The target was the Ras-associating domain of mouse Ral guanine nucleotide dissociation stimulator-like 2. The site spanned β-strands, their adjoining loops and a positively charged stretch of helix.

Target sequence: DCRIIRVQMELGEDGSVYKSILVTSQDKAPSVISRVLKKNNRDSAVASEFELVQLLPGDRELTIPHSANVFYAMDGASHDFLLRQRRR

Starting nanobody (VHH): DVQLVESGGGLVQPGGSLRLSCAASGFTISTAHMGWFRQAPGKEREFIGAIIAGGGRTFYAVSVKGRFTISRDNSKNTLYLQMNSLRPEDTAVYYCAADVLEPPASYDDDIYWGQGTLVTVSS

Modelled complex:
Amino acid sequence: DCRIIRVQMELGEDGSVYKSILVTSQDKAPSVISRVLKKNNRDSAVASEFELVQLLPGDRELTIPHSANVFYAMDGASHDFLLRQRRR
Amino acid sequence: DVQLVESGGGLVQPGGSLRLSCAASGFTISTAHMGWFRQAPGKEREFIGAIIAGGGRTFYAVSVKGRFTISRDNSKNTLYLQMNSLRPEDTAVYYCAADVLEPPASYDDDIYWGQGTLVTVSS
């Protein structure tokens, strides 16, 4: 199975643009992050510095673990995601 | 410019077959994840199947698995959907979509869509 999701990069005051990507049932979070970075003209090698976060109704968030398959881990209520730099 | 043009739709009886084509220009289809989607009147767009860049592994929605086959011909830069054992519930506008892995720097949406081709399955 595949699904189209919309991912917004969380950038300071640069603003952000949604980028749509086709997620396959074999995509883990790092591969999705890398593709979003490439589409935003960013170095995809830094994918480990970011986290993929699903935005859900009611201002809820679901952080997708790097080891997780995005297609299976995501909640069906939303196709909207945020790419956010990880905090240590 | 990236462009996708679907063709091959039409009227067919239940149990029949059709082959849809999607001619691509502005990129090489083997470098993109390519997909077929459909939208029936009053319904949301539904995923049908996809073929991924490079090795060309395919994925199908449960509703069409075993009946529909996606393929591509890289020499013609064309994506195909072979639809067999068609049912009335397969009636929809069928769209070709491309997720180009390295898209042009500037555009509003980075999934490219064709205009669609109508498939009507009716006795």

All structures and binding outcomes here were computed, not measured. Numbering runs sequentially along each chain, without an antibody scheme.

In the starting model, CDR3 Asp99 formed salt bridges with target Arg35 and Lys39 and hydrogen-bonded to the target's Leu22 backbone. Binder Asp110 bonded to the backbone of target Ser20, while binder Ile111 lay against target Ile4, Ser20 and Ile21. CDR2 covered target Thr24 and Gln26, and framework aromatics met the target's N-terminal residues.

The Asp99→Ile/Val100→Tyr/Asp109→Thr/Ile111→Leu variant showed far poorer predicted binding than the starting design, which remained the current lead. No reliable pose emerged. Isoleucine could not reproduce Asp99's salt bridges to the target helix, a plausible cause, but the well-packed Ile111 was altered too. Binder Val100 and Asp109 had made only glancing contacts.

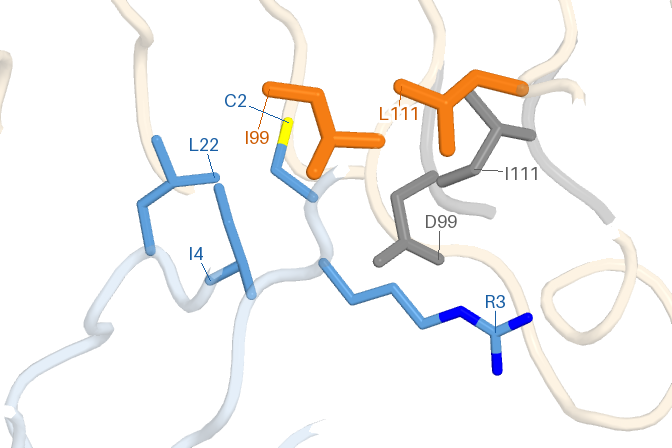
Asp99→Ile and Ile111→Leu, with the old binder laid onto the new pose, showing old side chains in gray, new ones in orange and target Cys2, Arg3, Ile4 and Leu22 in blue. These views use one predicted model apiece and draw its polar contacts as dashes; the text follows the consensus of the predictions, so the two can differ.

Comment on Leu101→Asp: seemed to hurt modelled binding. This CDR3 residue traded packing against target Arg35 for a salt bridge with it. Meanwhile, binder Asp110 lost its hydrogen bond and packing with target Ser20, and binder Phe59 left target Cys2. Those losses may have outweighed the new charge pair.

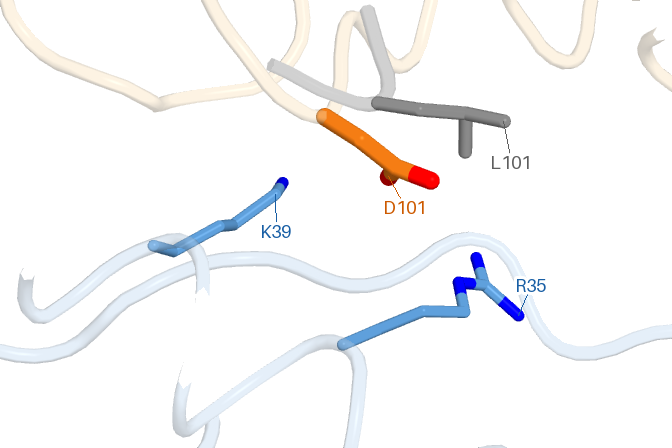
Leu101→Asp with target Arg35 and Lys39.

The Arg57→Ile variant, set against the current lead, was predicted to be an equivalent binder and was not kept. In CDR2, arginine had rested on target Gln26, which isoleucine only grazed. That contact appeared dispensable, although a new backbone hydrogen bond from binder Asp108 to target Lys19 could have compensated.

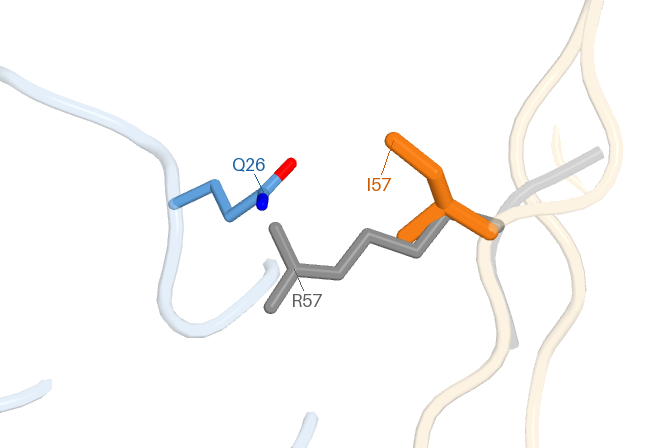
Arg57→Ile with target Gln26.

The Ala105→Gln/Asp108→Arg/Ile111→Thr changes severely compromised predicted affinity. The model could not place this CDR3 variant with confidence. Ala105 and Asp108 had made little or no contact, so suspicion fell on Ile111, whose hydrophobic packing a smaller, polar threonine would struggle to replace. An arginine near a basic site might also have contributed.

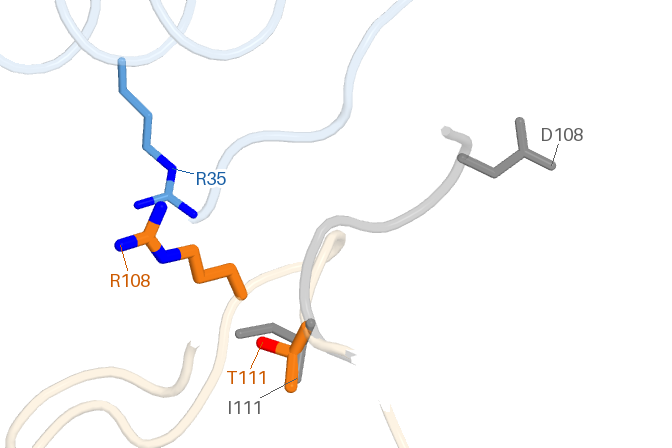
Ile111→Thr and Asp108→Arg with target Arg35, the old binder overlaid on the new pose.

Computed affinity after His33→Gln/Arg57→Glu/Pro104→Thr stood level with that of the current lead, which was retained. CDR1 position 33 stayed at the fringe of the interface, and Glu57 only brushed target Gln26. In CDR3, Thr104 hydrogen-bonded to target Lys19 where proline had no steady partner, but binder Phe59 lost packing against target Cys2 and Thr24. Gains and losses may have cancelled.

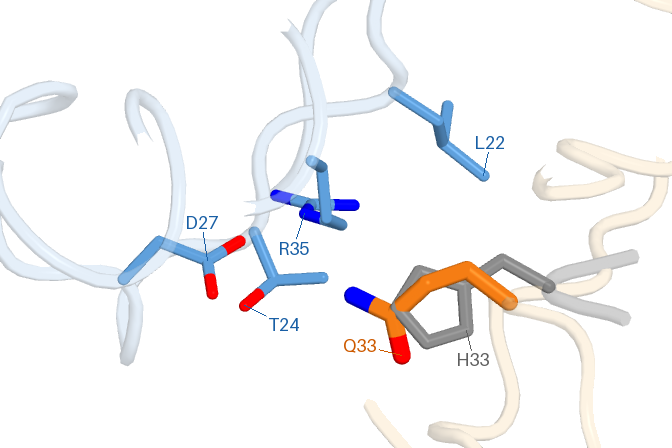
His33→Gln with target Leu22, Thr24, Asp27 and Arg35.

The His33→Thr/Ile52→Tyr/Phe59→Tyr variant showed better predicted binding and became the current lead. In CDR2, Ile52 had simply leaned on target Thr24, whereas Tyr52 hydrogen-bonded to it and reached target Asp27. Tyr59 kept the ring packing against target Thr24 and Gln26 and added hydrogen bonds to the target's Ser25 and Asp1 backbone. Rings bearing hydroxyls seemed to suit this polar patch. Thr33 made little contact, but no change was isolated.

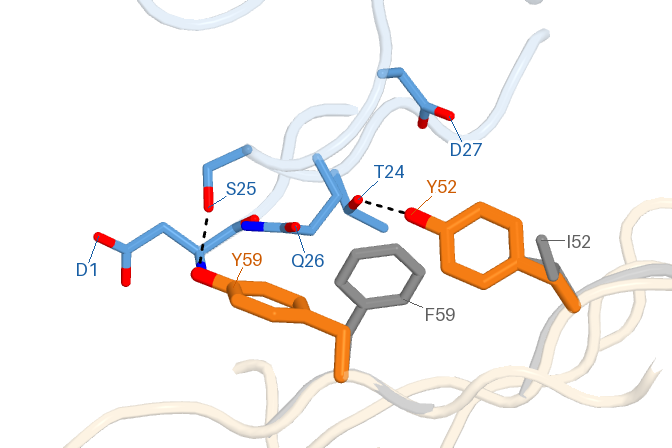
Phe59→Tyr and Ile52→Tyr with target Asp1 and Thr24 through Asp27, the old binder overlaid on the new pose.

Comment on Tyr52→Ile/Tyr59→Phe/Ala105→Ser/Tyr107→Arg: seemed to weaken predicted binding. The two reversions preserved some packing but removed the hydrogen bonds to target Asp1, Thr24 and Ser25. In CDR3, Ser105 and Arg107 merely skimmed the region around target Lys19. This supported a role for the tyrosines without separating them.

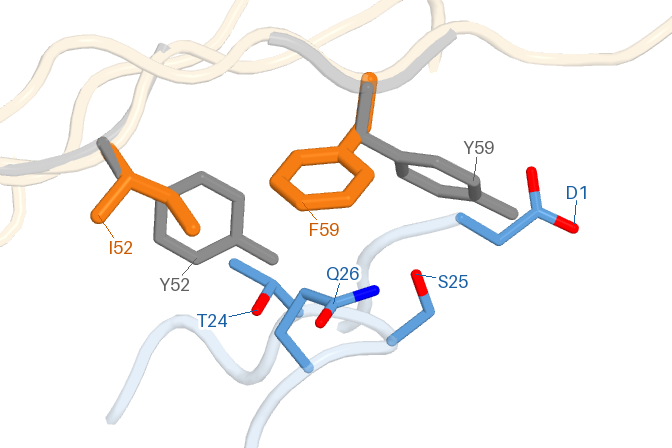
Tyr59→Phe and Tyr52→Ile with target Asp1, Thr24, Ser25 and Gln26, the old binder overlaid on the new pose.

The Thr33→Tyr/Tyr52→Lys/Leu101→Glu/Pro104→Asn variant, compared with the current lead, was modelled as a weaker binder. Tyr33 gained packing and a hydrogen bond to target Asp27, Lys52 and Glu101 formed salt bridges with target Asp27 and Lys38 respectively, and Asn104 found no partner. However, binder positions 52 and 59 lost their hydrogen bonds to target Thr24, Asp1 and Ser25, even though Tyr59 was unchanged. The added charge pairs apparently could not replace that network.

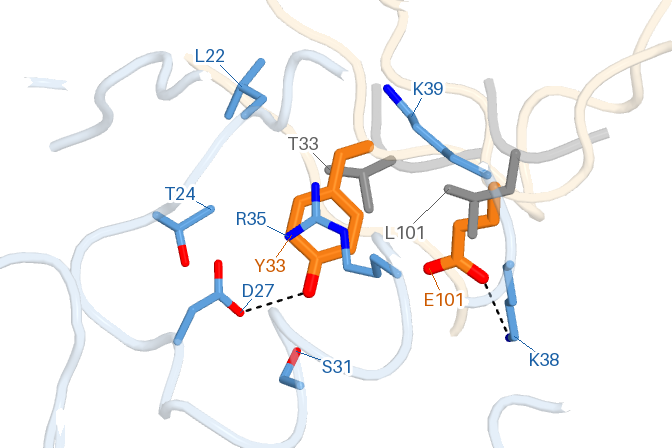
Leu101→Glu and Thr33→Tyr with target residues including Thr24, Asp27, Arg35 and Lys38.

The Ala53→Ser/Thr58→Leu/Leu101→Asp/Ala105→Gly changes slightly boosted predicted affinity and were carried forward. Positions 53 and 58 in CDR2 and 105 in CDR3 had no steady contact before or after. Asp101 gave up leucine's packing against target Arg35 and Lys39, while binder Pro103 settled against that lysine. The contacts did not clearly explain the gain, and Leu101→Asp alone had been unfavorable in the starting design.

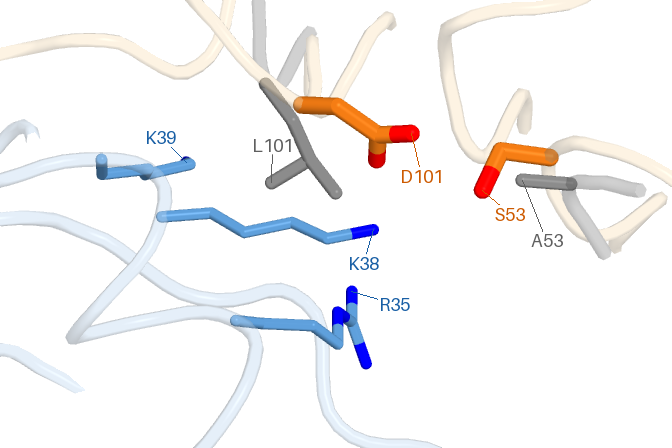
Leu101→Asp and Ala53→Ser with target Arg35, Lys38 and Lys39.

Predicted affinity after Ile111→Ser stood far below that of the current lead. Isoleucine had nestled against target Ile4, Ser20 and Ile21, and with serine there was no dependable pose. This single change pointed to Ile111 as a hydrophobic anchor on the target's strands, a role a small polar side chain was unlikely to fill.

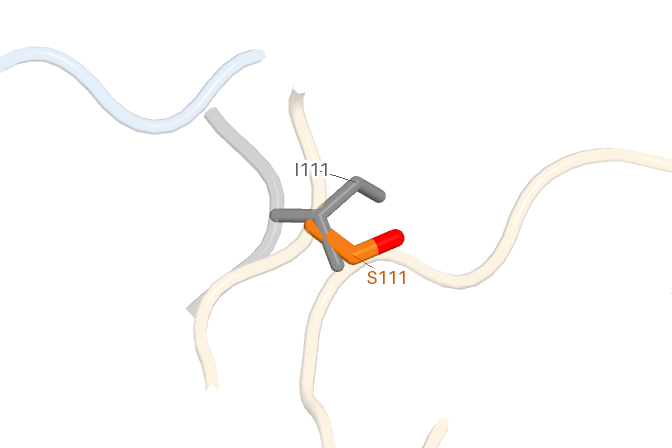
Ile111→Ser, the old binder overlaid on the new pose, with no target residue near enough to draw.

The Thr31→Lys/Tyr107→Ser variant showed better modelled binding and became the current lead. Tyr107 had only grazed target Val17, Tyr18 and Lys19, whereas Ser107 hydrogen-bonded to that lysine through its backbone. A smaller side chain may have let CDR3 approach more closely. Lys31 in CDR1, like the threonine before it, made no steady contact, though an indirect contribution remained possible.

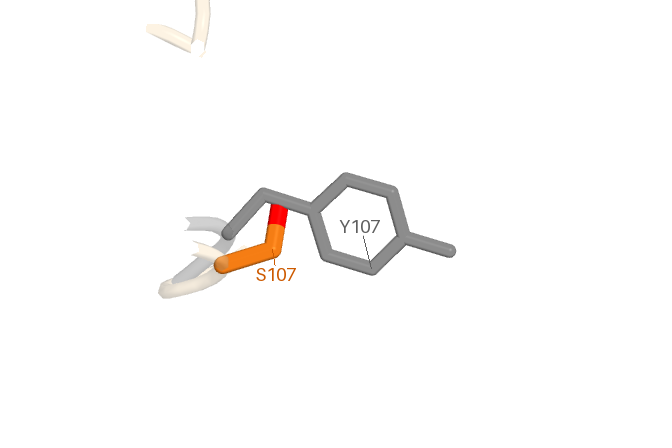
Tyr107→Ser, with no target residue near enough to draw.

Comment on Tyr52→Thr/Ser53→Pro/Tyr59→Phe/Asp101→Leu: seemed to hurt predicted binding badly. Thr52 lost the hydrogen bonds to target Thr24 and Asp27, and Phe59 lost those to target Asp1 and Ser25. Leu101 regained packing against target Arg35. Removing the tyrosines was again a likely cause, and Pro53, though out of contact, may have distorted CDR2.

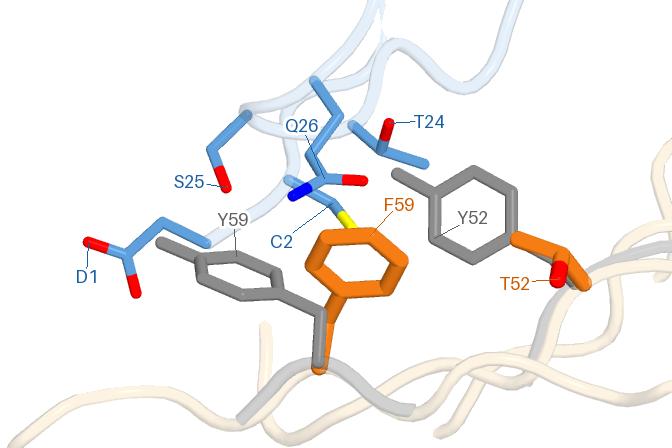
Tyr59→Phe and Tyr52→Thr with target Asp1, Cys2 and Thr24 through Gln26, the old binder overlaid on the new pose.

The Asp99→Met/Val100→Trp/Asp108→Val variant, set against the current lead, was predicted to be a far weaker binder. It yielded no trustworthy pose. Val100 and Asp108 had touched the target only lightly, so the simplest reading was that uncharged methionine could not replace Asp99 between target Arg35 and Lys39. Crowding by tryptophan could not be excluded.

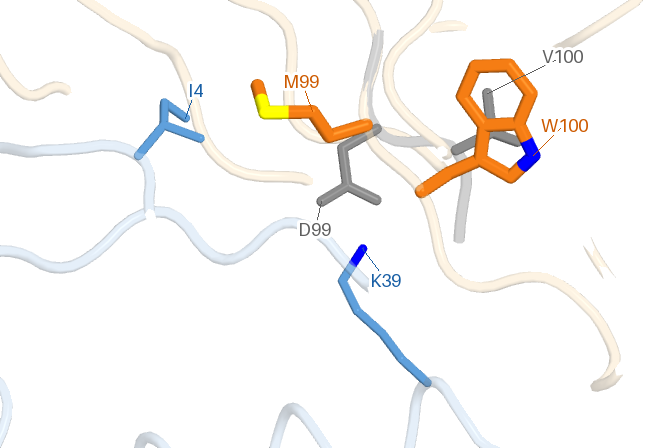
Asp99→Met and Val100→Trp with target Ile4 and Lys39, the old binder overlaid on the new pose.

The Thr33→Leu change slightly raised computed affinity and was kept. Threonine had brushed only target Arg35, while leucine also reached target Leu22 and Thr24. All these contacts stayed light, consistent with a small benefit from extra nonpolar surface at the edge of the interface.

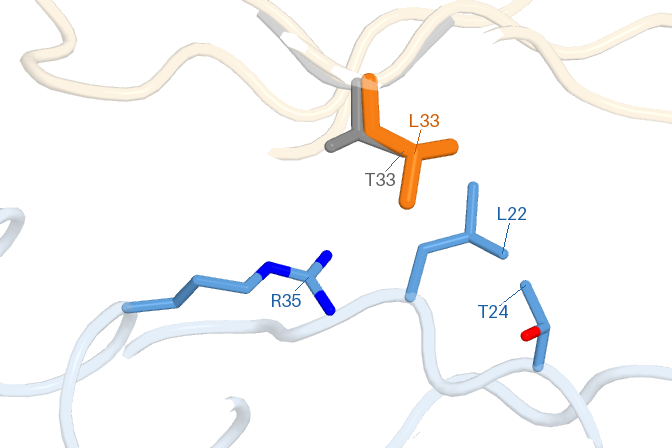
Thr33→Leu with target Leu22, Thr24 and Arg35.

Expected affinity after Arg57→Glu/Pro103→Ser stood level with that of the current lead, and neither change was adopted. Glu57 turned a faint contact with target Gln26 into a hydrogen bond, while Ser103 gave up proline's packing against target Lys39. Elsewhere, CDR3 gained backbone hydrogen bonds to target Lys19 and Lys39 but lost packing against target Tyr18, apparently an even trade.

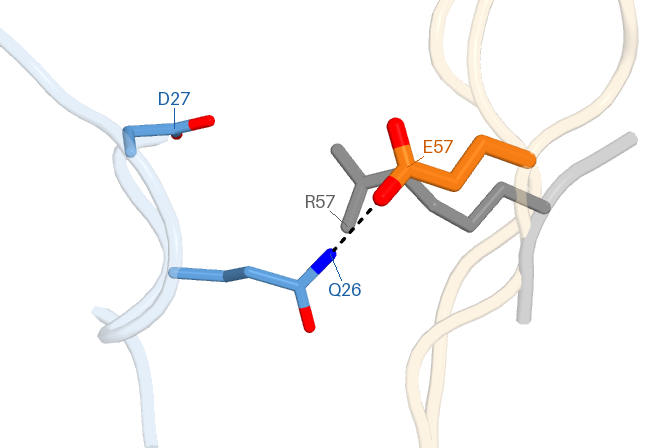
Arg57→Glu with target Gln26 and Asp27.

The Tyr59→Asn/Asp99→Tyr/Asp110→Glu variant showed far poorer predicted binding. Its pose was too uncertain to assign contacts. The changes removed Tyr59's ring and Asp99's charge, and lengthened Asp110, which in the current lead engaged the target's Ser20 backbone and formed a salt bridge with target Lys39. Any of them could have contributed.

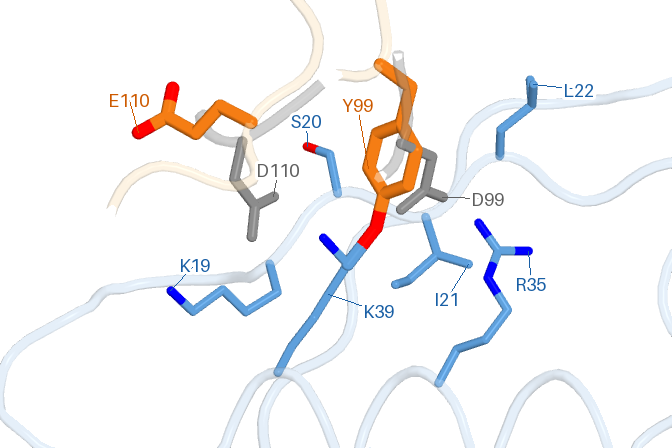
Asp99→Tyr and Asp110→Glu with target Lys19 through Leu22, Arg35 and Lys39.

The best design overall was the lead obtained with Thr33→Leu. Relative to the start, it carried Thr31→Lys/His33→Leu/Ile52→Tyr/Ala53→Ser/Thr58→Leu/Phe59→Tyr/Leu101→Asp/Ala105→Gly/Tyr107→Ser. Its predicted binding was far better than the start's, with moderate confidence in the modelled interface.

Final sequence: DVQLVESGGGLVQPGGSLRLSCAASGFTISKALMGWFRQAPGKEREFIGAIYSGGGRLYYAVSVKGRFTISRDNSKNTLYLQMNSLRPEDTAVYYCAADVDEPPGSSDDDIYWGQGTLVTVSS

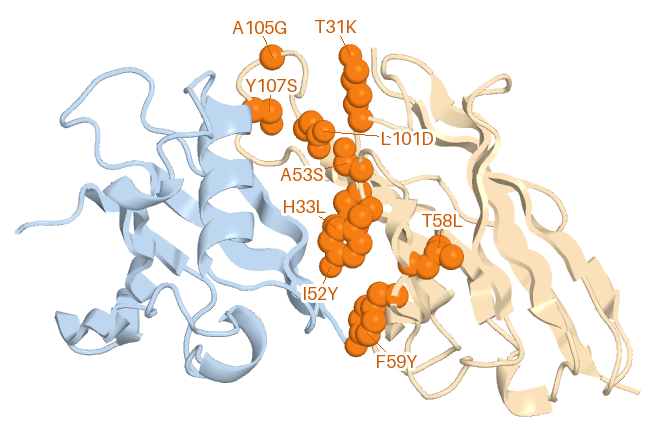
The whole final complex, with the target pale blue, the binder pale orange and side chains that differ from the start as orange spheres.

The predictions favored a binder anchored by CDR3, with hydrophobic Ile111 against target Ile4, Ser20 and Ile21, and acidic Asp99 and Asp110 engaging both the strand backbone and the basic helix. Of these, only position 111 was tested alone. In CDR2, they favored tyrosines at 52 and 59, which combined packing with hydrogen bonds around target Thr24 to Asp27. Framework Phe37, Phe47 and Trp113 supplied aromatic packing but were never varied. Leucine at 33 helped slightly, a small serine at 107 accompanied a gain, and position 57 tolerated basic, acidic and nonpolar side chains.

The predictions disfavored small polar residues at 111, every combination that removed Asp99, and changes that broke the CDR2 tyrosines' hydrogen bonds. New salt bridges did not improve predicted binding when established hydrogen bonds were lost along the way.